# A nanobody against a SPOR domain-containing protein

Our target is a SPOR domain-containing protein from Propionibacteriales, possibly just one domain of it: MYDGAVILESLRVGTELGEIPLVVRKLSRYAMSTASADQPKVWSVLEFGVDDSRAEDLAKTLSEALDAPGWYADFHNDDEIFVVFPGRVFRYARGDSGARAEAQEFGRTLKIPEPQLDWTF

Our starting binder is this nanobody: DVQLQASGGGSVQAGGSLRLSCVASQNLDNFRELGWYRQVPGSQRERVALIWDGKIEYAGSVEGRFTISRDNAKNSIYLQMNNLKPEDSAVYYCRAYGLPAYWGQGTQVTVSS

The predicted pose of the binder on its target:
Amino acid sequence: MYDGAVILESLRVGTELGEIPLVVRKLSRYAMSTASADQPKVWSVLEFGVDDSRAEDLAKTLSEALDAPGWYADFHNDDEIFVVFPGRVFRYARGDSGARAEAQEFGRTLKIPEPQLDWTF
Amino acid sequence: DVQLQASGGGSVQAGGSLRLSCVASQNLDNFRELGWYRQVPGSQRERVALIWDGKIEYAGSVEGRFTISRDNAKNSIYLQMNNLKPEDSAVYYCRAYGLPAYWGQGTQVTVSS
Repeated sequence: MYDGAVILESLRVGTELGEIPLVVRKLSRYAMSTASADQPKVWSVLEFGVDDSRAEDLAKTLSEALDAPGWYADFHNDDEIFVVFPGRVFRYARGDSGARAEAQEFGRTLKIPEPQLDWTF
Repeated sequence: DVQLQASGGGSVQAGGSLRLSCVASQNLDNFRELGWYRQVPGSQRERVALIWDGKIEYAGSVEGRFTISRDNAKNSIYLQMNNLKPEDSAVYYCRAYGLPAYWGQGTQVTVSS
């Protein structure tokens, strides 16, 4: 099972994530000191699990649902991580610092604040 | 805002032990991931140990020597470091991640041969 989080405010208005079963781990809301001028100051965070067989489908769905300009979602298991941006999916082995750096550079092109480009290793 | 206070670093001879502590300003259950990372000057931070979704992961270089643990009542995570080697010398940072990441200020570990 992959585990990750998505910020509900990061999804385009009208998005529905109903076709891929998610295990809801936690729902939370809190103020974000790292929010950019283009991001809301309060984030609603869904922490979830998704079955291994559906992880790739979820990554594609999220890549199509994430709002521009600069948001991402991440989820991982013991071996691999998905880092998902609007229109782009990175999938790489855990601990691959080169692949992580490539995904971070892509996030910078979307103007995602540097403190947010600090997802799971 | 989240604050993490790391402590327990120091100097030790090779083969020795140290125990690092990190106190969070919030309940540890508020975070997806809790971990310890280390950094040598001029290098990027590397993962040492991680707690996520009830699982524990270690870097291969520390597996069997280091143990991460948590105490929810004290809002604290720990890193027990046994059989220390000179290559373990680094600044050790605790991290709590739940979008975004929060970092402790670091604690220096120095292992002499």

Residues are numbered sequentially along each chain, without an antibody numbering scheme. Every structure and binding effect here is inferred by computation, and none has been observed experimentally.

Let's look at the site. The target's strands present a small nonpolar patch at Gly4, Ala5 and Ile7, the acidic Asp3, Glu47 and Asp74, and also Lys26 and Tyr30. Its loops add Asp78, Arg94 and the tail, Asp118 through Phe121. The nanobody meets this surface with all three CDR loops and some framework. We compare each mutant with the incumbent, the best design up to that point.

## Around the target's Asp74 and Thr120

We begin with R32E. The binder's Arg32, in CDR1, lies against the target's Gly4, Ala5 and Glu47 and forms a salt bridge with Asp74. Here's what the mutation does to this binder: it sharply lowers predicted affinity. No reliable pose emerges, so we can't read off new contacts, but a carboxylate placed among the target's acids would probably be repelled.

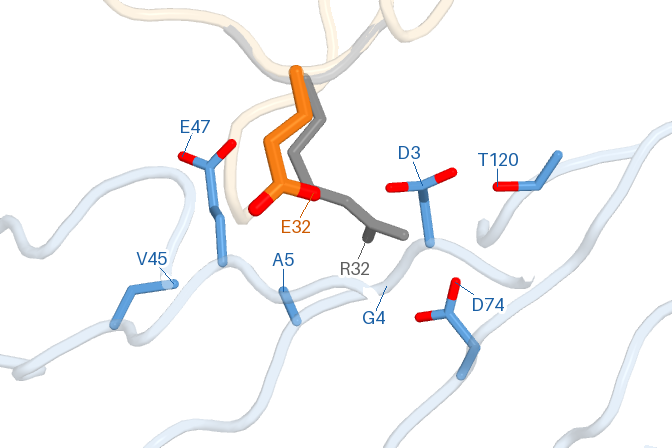
R32E laid onto the earlier design's pose, with the old side chain gray, the new one orange, and target residues including Gly4, Ala5, Glu47 and Asp74 blue. Throughout, dashed lines are the polar contacts of just the one model drawn; the text goes by what most predictions agree on, which may be fewer bonds.

Next door, E33Y replaces a glutamate that rests on the target's Thr120 and hydrogen bonds to it. When binding is computed, the mutation hurts it badly. The mutant's placement is again uncertain. A bulky ring may be unable to fit where the flexible carboxylate makes its bond.

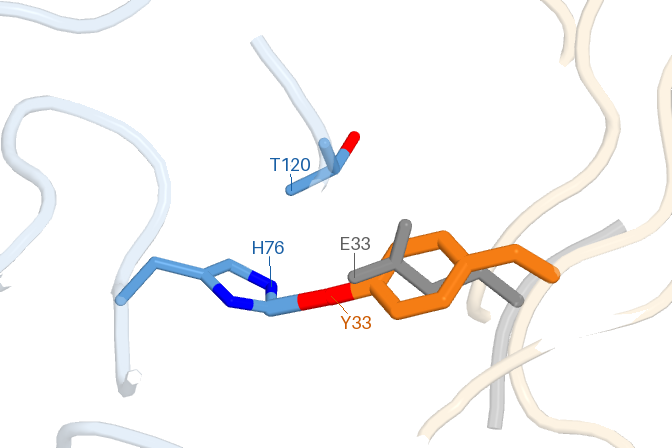
E33Y, shown with the target's His76 and Thr120.

In CDR3, Y97F removes the hydroxyl from a tyrosine that hydrogen bonds to the target's Asp74 and leans on Trp119. Following this mutation, predicted binding is reduced. There is no trustworthy geometry to inspect, but since only the hydroxyl is missing, the bond to Asp74 is the likely loss.

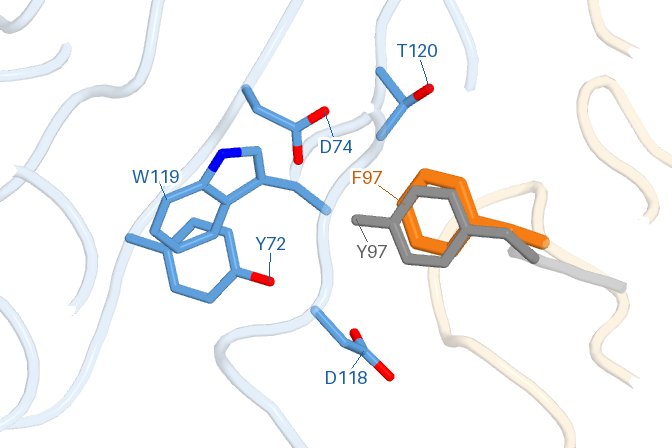
Y97F among the target's Tyr72, Asp74 and Asp118 through Thr120.

## CDR1 beside the target's Lys26

D29K reverses the charge of the binder's Asp29, which has a backbone hydrogen bond with the target's Lys26. Introduce it and what you get is essentially no shift in modelled binding. Lysine makes the same bond, which presumably depends little on the side chain. The starting design remains the incumbent.

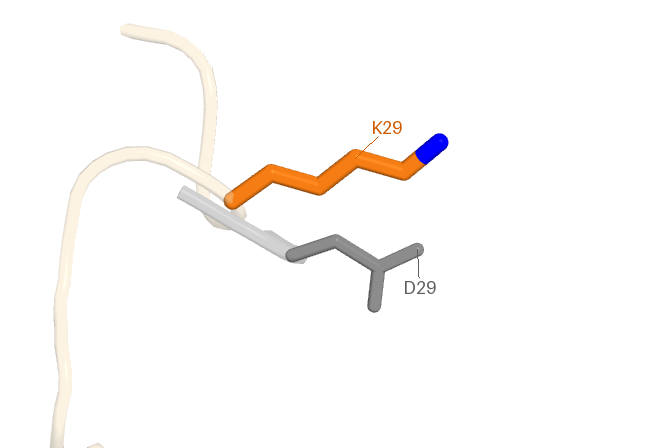
D29K, with no target residue near enough to be drawn.

N30R changes an asparagine that only grazes the target's Lys26. What does that do to the binder? It raises predicted affinity. The new Arg30 has a backbone hydrogen bond with Lys26 and lies against the target's Tyr30, while over in the framework the binder's Gln44 gains a hydrogen bond to the target's Ser97. Arginine's long chain and flat guanidinium group suit an aromatic neighbour, which plausibly explains the gain. We carry N30R forward.

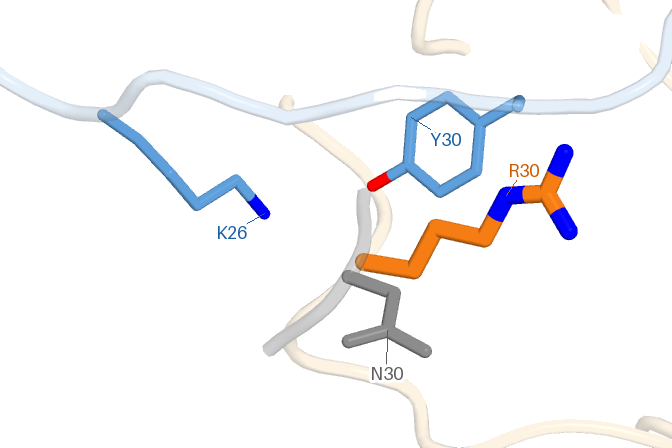
N30R beside the target's Lys26 and Tyr30.

## The CDR2 and CDR3 contacts

W52F shrinks a CDR2 tryptophan that, in the incumbent, covers the target's His76, Asn77 and Asp78. Evaluated computationally, it neither helps nor hurts binding appreciably. Phenylalanine keeps only the His76 contact, and the binder's Glu33 loses its hydrogen bond to that histidine and its packing against the target's Thr120. Meanwhile the binder's Arg95 gains a salt bridge to the target's Asp118, which may compensate. The incumbent keeps Trp52.

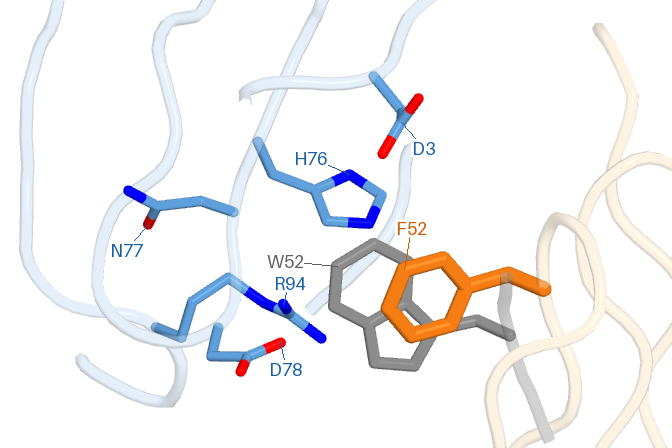
W52F, with the target's Asp3, His76, Asn77, Asp78 and Arg94.

R95Y takes us to CDR3. The binder's Arg95 hydrogen bonds to the backbone of the target's Asp118 and Trp119 and rests on Phe121, though it also sits near the like charge of the target's Arg100. After this mutation, predicted binding is greatly reduced, and the complex has no dependable arrangement. Tyrosine removes the charge conflict, but its rigid ring probably can't reproduce arginine's hold on the tail.

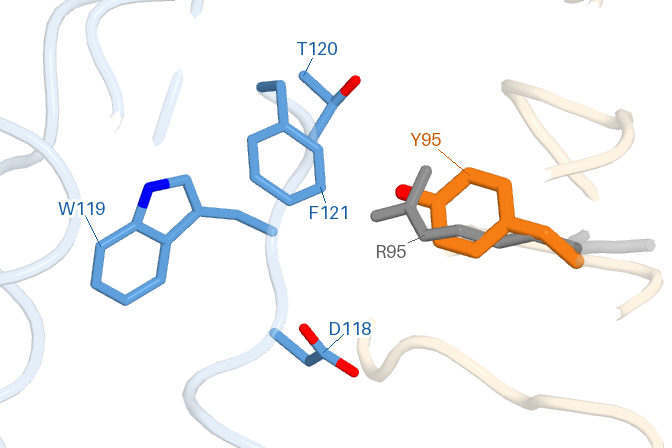
R95Y next to the target's Asp118, Trp119, Thr120 and Phe121.

Further along CDR3, L99P replaces a leucine that touches the target's Ile7. Put in the proline and you get an improvement in predicted binding. Pro99 touches both Ile7 and Ala5 of the target. The binder's Trp52 also settles against the target's Asp3, and its Tyr97 against the target's Asp74. Proline is compact and restricts the backbone, so it may hold the loop in a shape that seats better. L99P joins N30R in the incumbent.

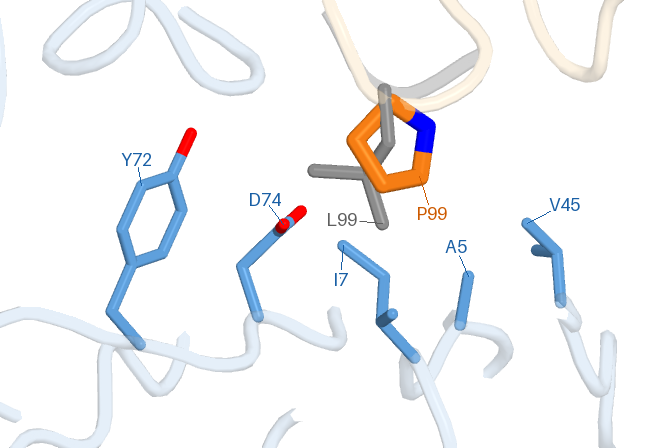
L99P, with target residues including Ala5, Ile7 and Tyr72.

Back in CDR2, D53S alters an aspartate that sits close to another negative charge, the target's Asp3. Here's its effect: predicted affinity goes up. Ser53 hydrogen bonds to Asp3, so a likely repulsion gives way to an attraction. The binder's Pro99 loses touch with the target's Ala5, which suggests that contact is dispensable. The incumbent now carries N30R+D53S+L99P.

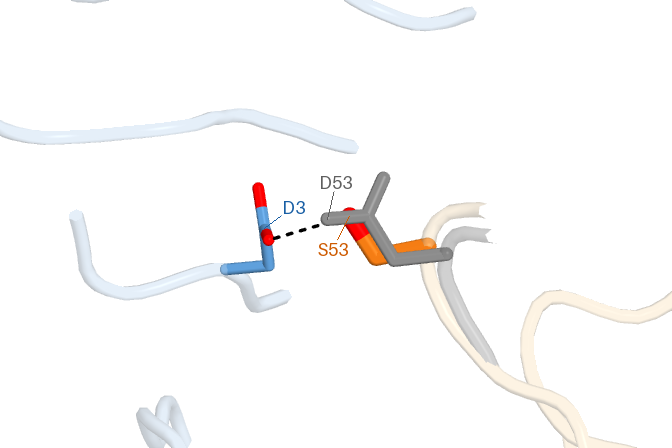
D53S beside the target's Asp3.

## CDR1 along the target's strands

R30I puts a branched hydrophobic residue in place of the arginine that engages the target's Lys26 and Tyr30. Binding is computed for this mutant, and it suffers heavily. Ile30 merely brushes Lys26, and the binder's Glu33, Arg95 and Pro99 lose their packing against the target's Thr120, Phe121 and Ile7, respectively. Contacts gained with the target's Asp3, Tyr72 and Gln116 apparently don't make up for that. Like asparagine, isoleucine may be too short to reach Tyr30, and its branching may also disturb the loop.

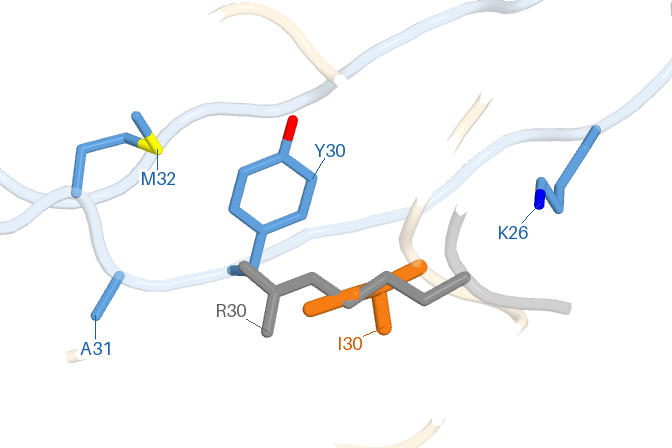
R30I, with the target's Lys26, Tyr30, Ala31 and Met32.

R32Y swaps in an aromatic ring for the arginine that covers the target's Gly4, Ala5 and Glu47 and pairs with Asp74. Following the swap, modelled binding is weaker. Tyr32 keeps that packing, extends it to the target's Asp3, and hydrogen bonds to the backbone of Asp3 and Gly4. But the salt bridge goes, as do the binder's Arg30 bond to the target's Lys26 and its Arg95 contact with the target's Phe121. On so acidic a surface, extra neutral contacts seem a poor exchange for a positive charge.

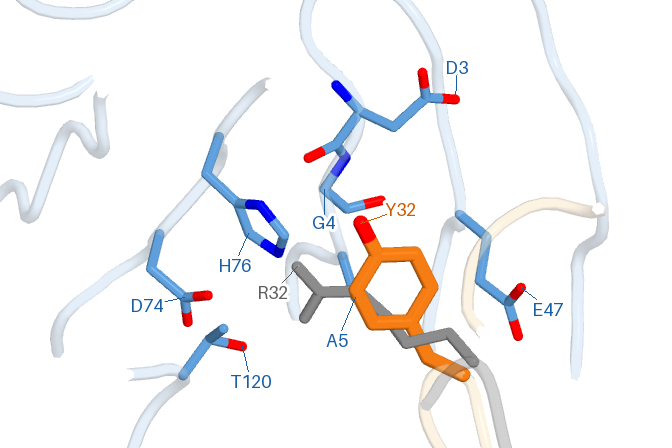
R32Y among target residues including Asp3, Gly4, Ala5, Glu47 and Asp74.

D29T trades the binder's Asp29, with its backbone bond to the target's Lys26, for a neutral polar residue. Make the trade and you see no real change in predicted binding. The bond persists with threonine, and the hydroxyl finds no new partner on the target. The incumbent stands.

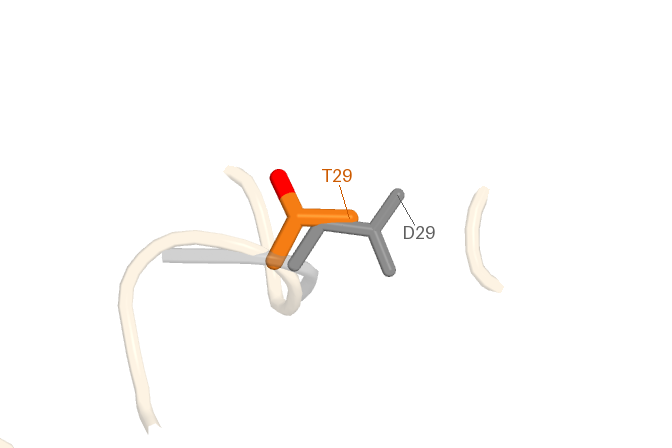
D29T, with no target residue within drawing range.

D29V gives that same backbone-bonded position a purely nonpolar side chain. Here's what it does: it leaves expected affinity about where it is. The bond to the target's Lys26 survives, and the binder's Arg32 adds a hydrogen bond to the backbone of the target's Asp74, without evident benefit. Acidic, basic, polar and nonpolar residues fare alike here, so the side chain probably contributes little. We keep Asp29.

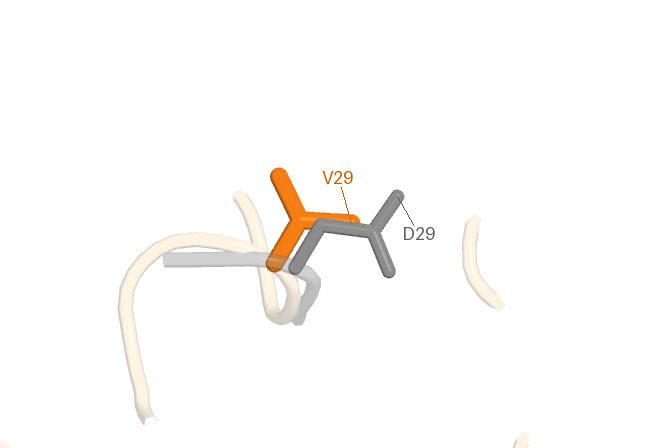
D29V, where no target residue lies close enough to appear.

## The target's tail and acidic patch

R95G removes the side chain that bonds to the backbone of the target's Asp118 and Trp119 and lies on Phe121. In the computed complex, this hurts binding. Gly95 makes no consistent contact with the target, although the binder's Tyr97 gains a hydrogen bond to the target's Tyr72. Both replacements at position 95 point to the value of arginine's hold on the tail, and tyrosine's larger penalty may reflect misplaced bulk as well.

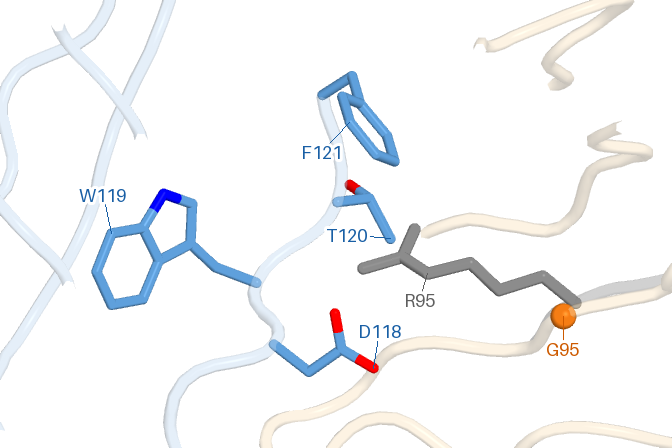
R95G alongside the target's Asp118 through Phe121.

R32P brings proline into CDR1, replacing the arginine that pairs with the target's Asp74 and rests on Gly4, Ala5 and Glu47. With this mutation, predicted binding falls steeply, and no credible pose is found. Proline has neither the charge nor the reach of arginine, and the backbone restriction that seems to suit position 99 may distort this loop.

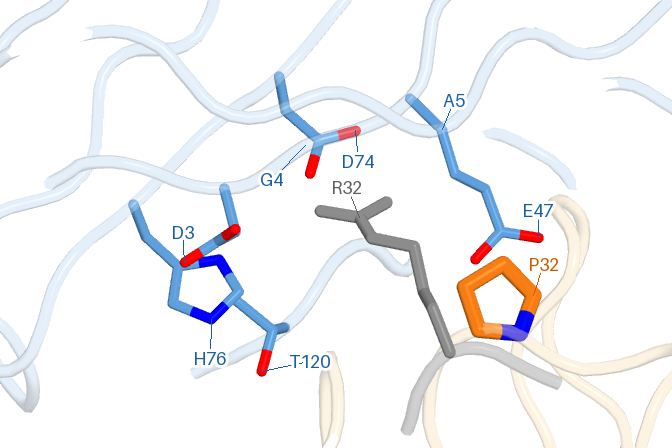
R32P, with target residues including Gly4, Ala5, Glu47 and Asp74.

Y97W enlarges the CDR3 tyrosine that hydrogen bonds to the target's Asp74 and lies against both it and Trp119. Introduce tryptophan and you get a decline in predicted binding. Trp97 leaves Asp74 and contacts the target's Gln116, Asp118 and Trp119, while the binder's Pro100 and Ala101 pick up contacts around the target's Pro115. Elsewhere, the binder's Arg30, Trp52 and Arg95 give up interactions. Tryptophan and phenylalanine both lack tyrosine's hydroxyl, which strengthens the case that its bond to Asp74 matters.

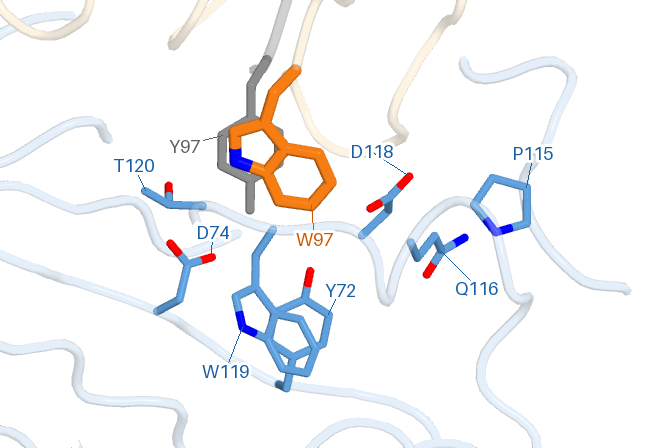
Y97W, with target residues including Asp74, Pro115, Gln116, Asp118 and Trp119.

R32K exchanges one positive residue for another, at the arginine that bridges to the target's Asp74 and covers Gly4, Ala5 and Glu47. Here's what that does: it keeps predicted affinity roughly unchanged. Lys32 retains the packing without the salt bridge, and the binder's Pro99 regains the target's Ala5. Given the results for glutamate, tyrosine and proline, a long, positive side chain seems to matter more than that particular bridge. The incumbent keeps Arg32.

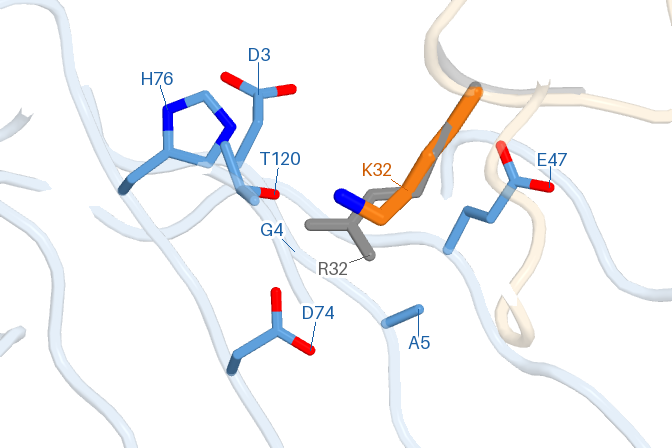
R32K amid target residues including Gly4, Ala5, Glu47 and Asp74.

## The whole interface

The best design overall is N30R+D53S+L99P, and it is predicted to bind far better than the starting nanobody, with a confidently modelled interface.

Here is its sequence: DVQLQASGGGSVQAGGSLRLSCVASQNLDRFRELGWYRQVPGSQRERVALIWSGKIEYAGSVEGRFTISRDNAKNSIYLQMNNLKPEDSAVYYCRAYGPPAYWGQGTQVTVSS

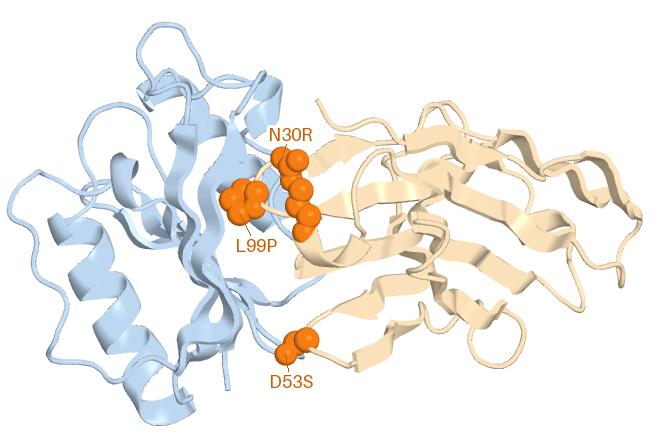
The final complex, with the target pale blue, the binder pale orange, and the side chains of N30R+D53S+L99P as orange spheres.

So what does this target want from a binder? At its acidic strands, the predictions favor a long, positive side chain at binder position 32, either arginine or lysine, and a tyrosine at 97 whose hydroxyl can reach the target's Asp74. At its tail, they favor the binder's Arg95 for bonding to the backbone, and Glu33 for bonding to the target's Thr120, though tyrosine is the only alternative tried at 33.

Around that core, they favor arginine at binder position 30 against the target's Tyr30, a small neutral hydrogen bond donor such as serine at 53 beside the target's Asp3, and proline at 99 over the target's Ile7. There is freedom at binder position 29, and position 52 accepts phenylalanine as well as tryptophan.

The predictions argue against facing the target's acids with acids at binder positions 32 and 53. They also disfavor tyrosine or proline at 32, isoleucine at 30, tyrosine at 33, tyrosine or glycine at 95, and an aromatic ring without its hydroxyl at 97.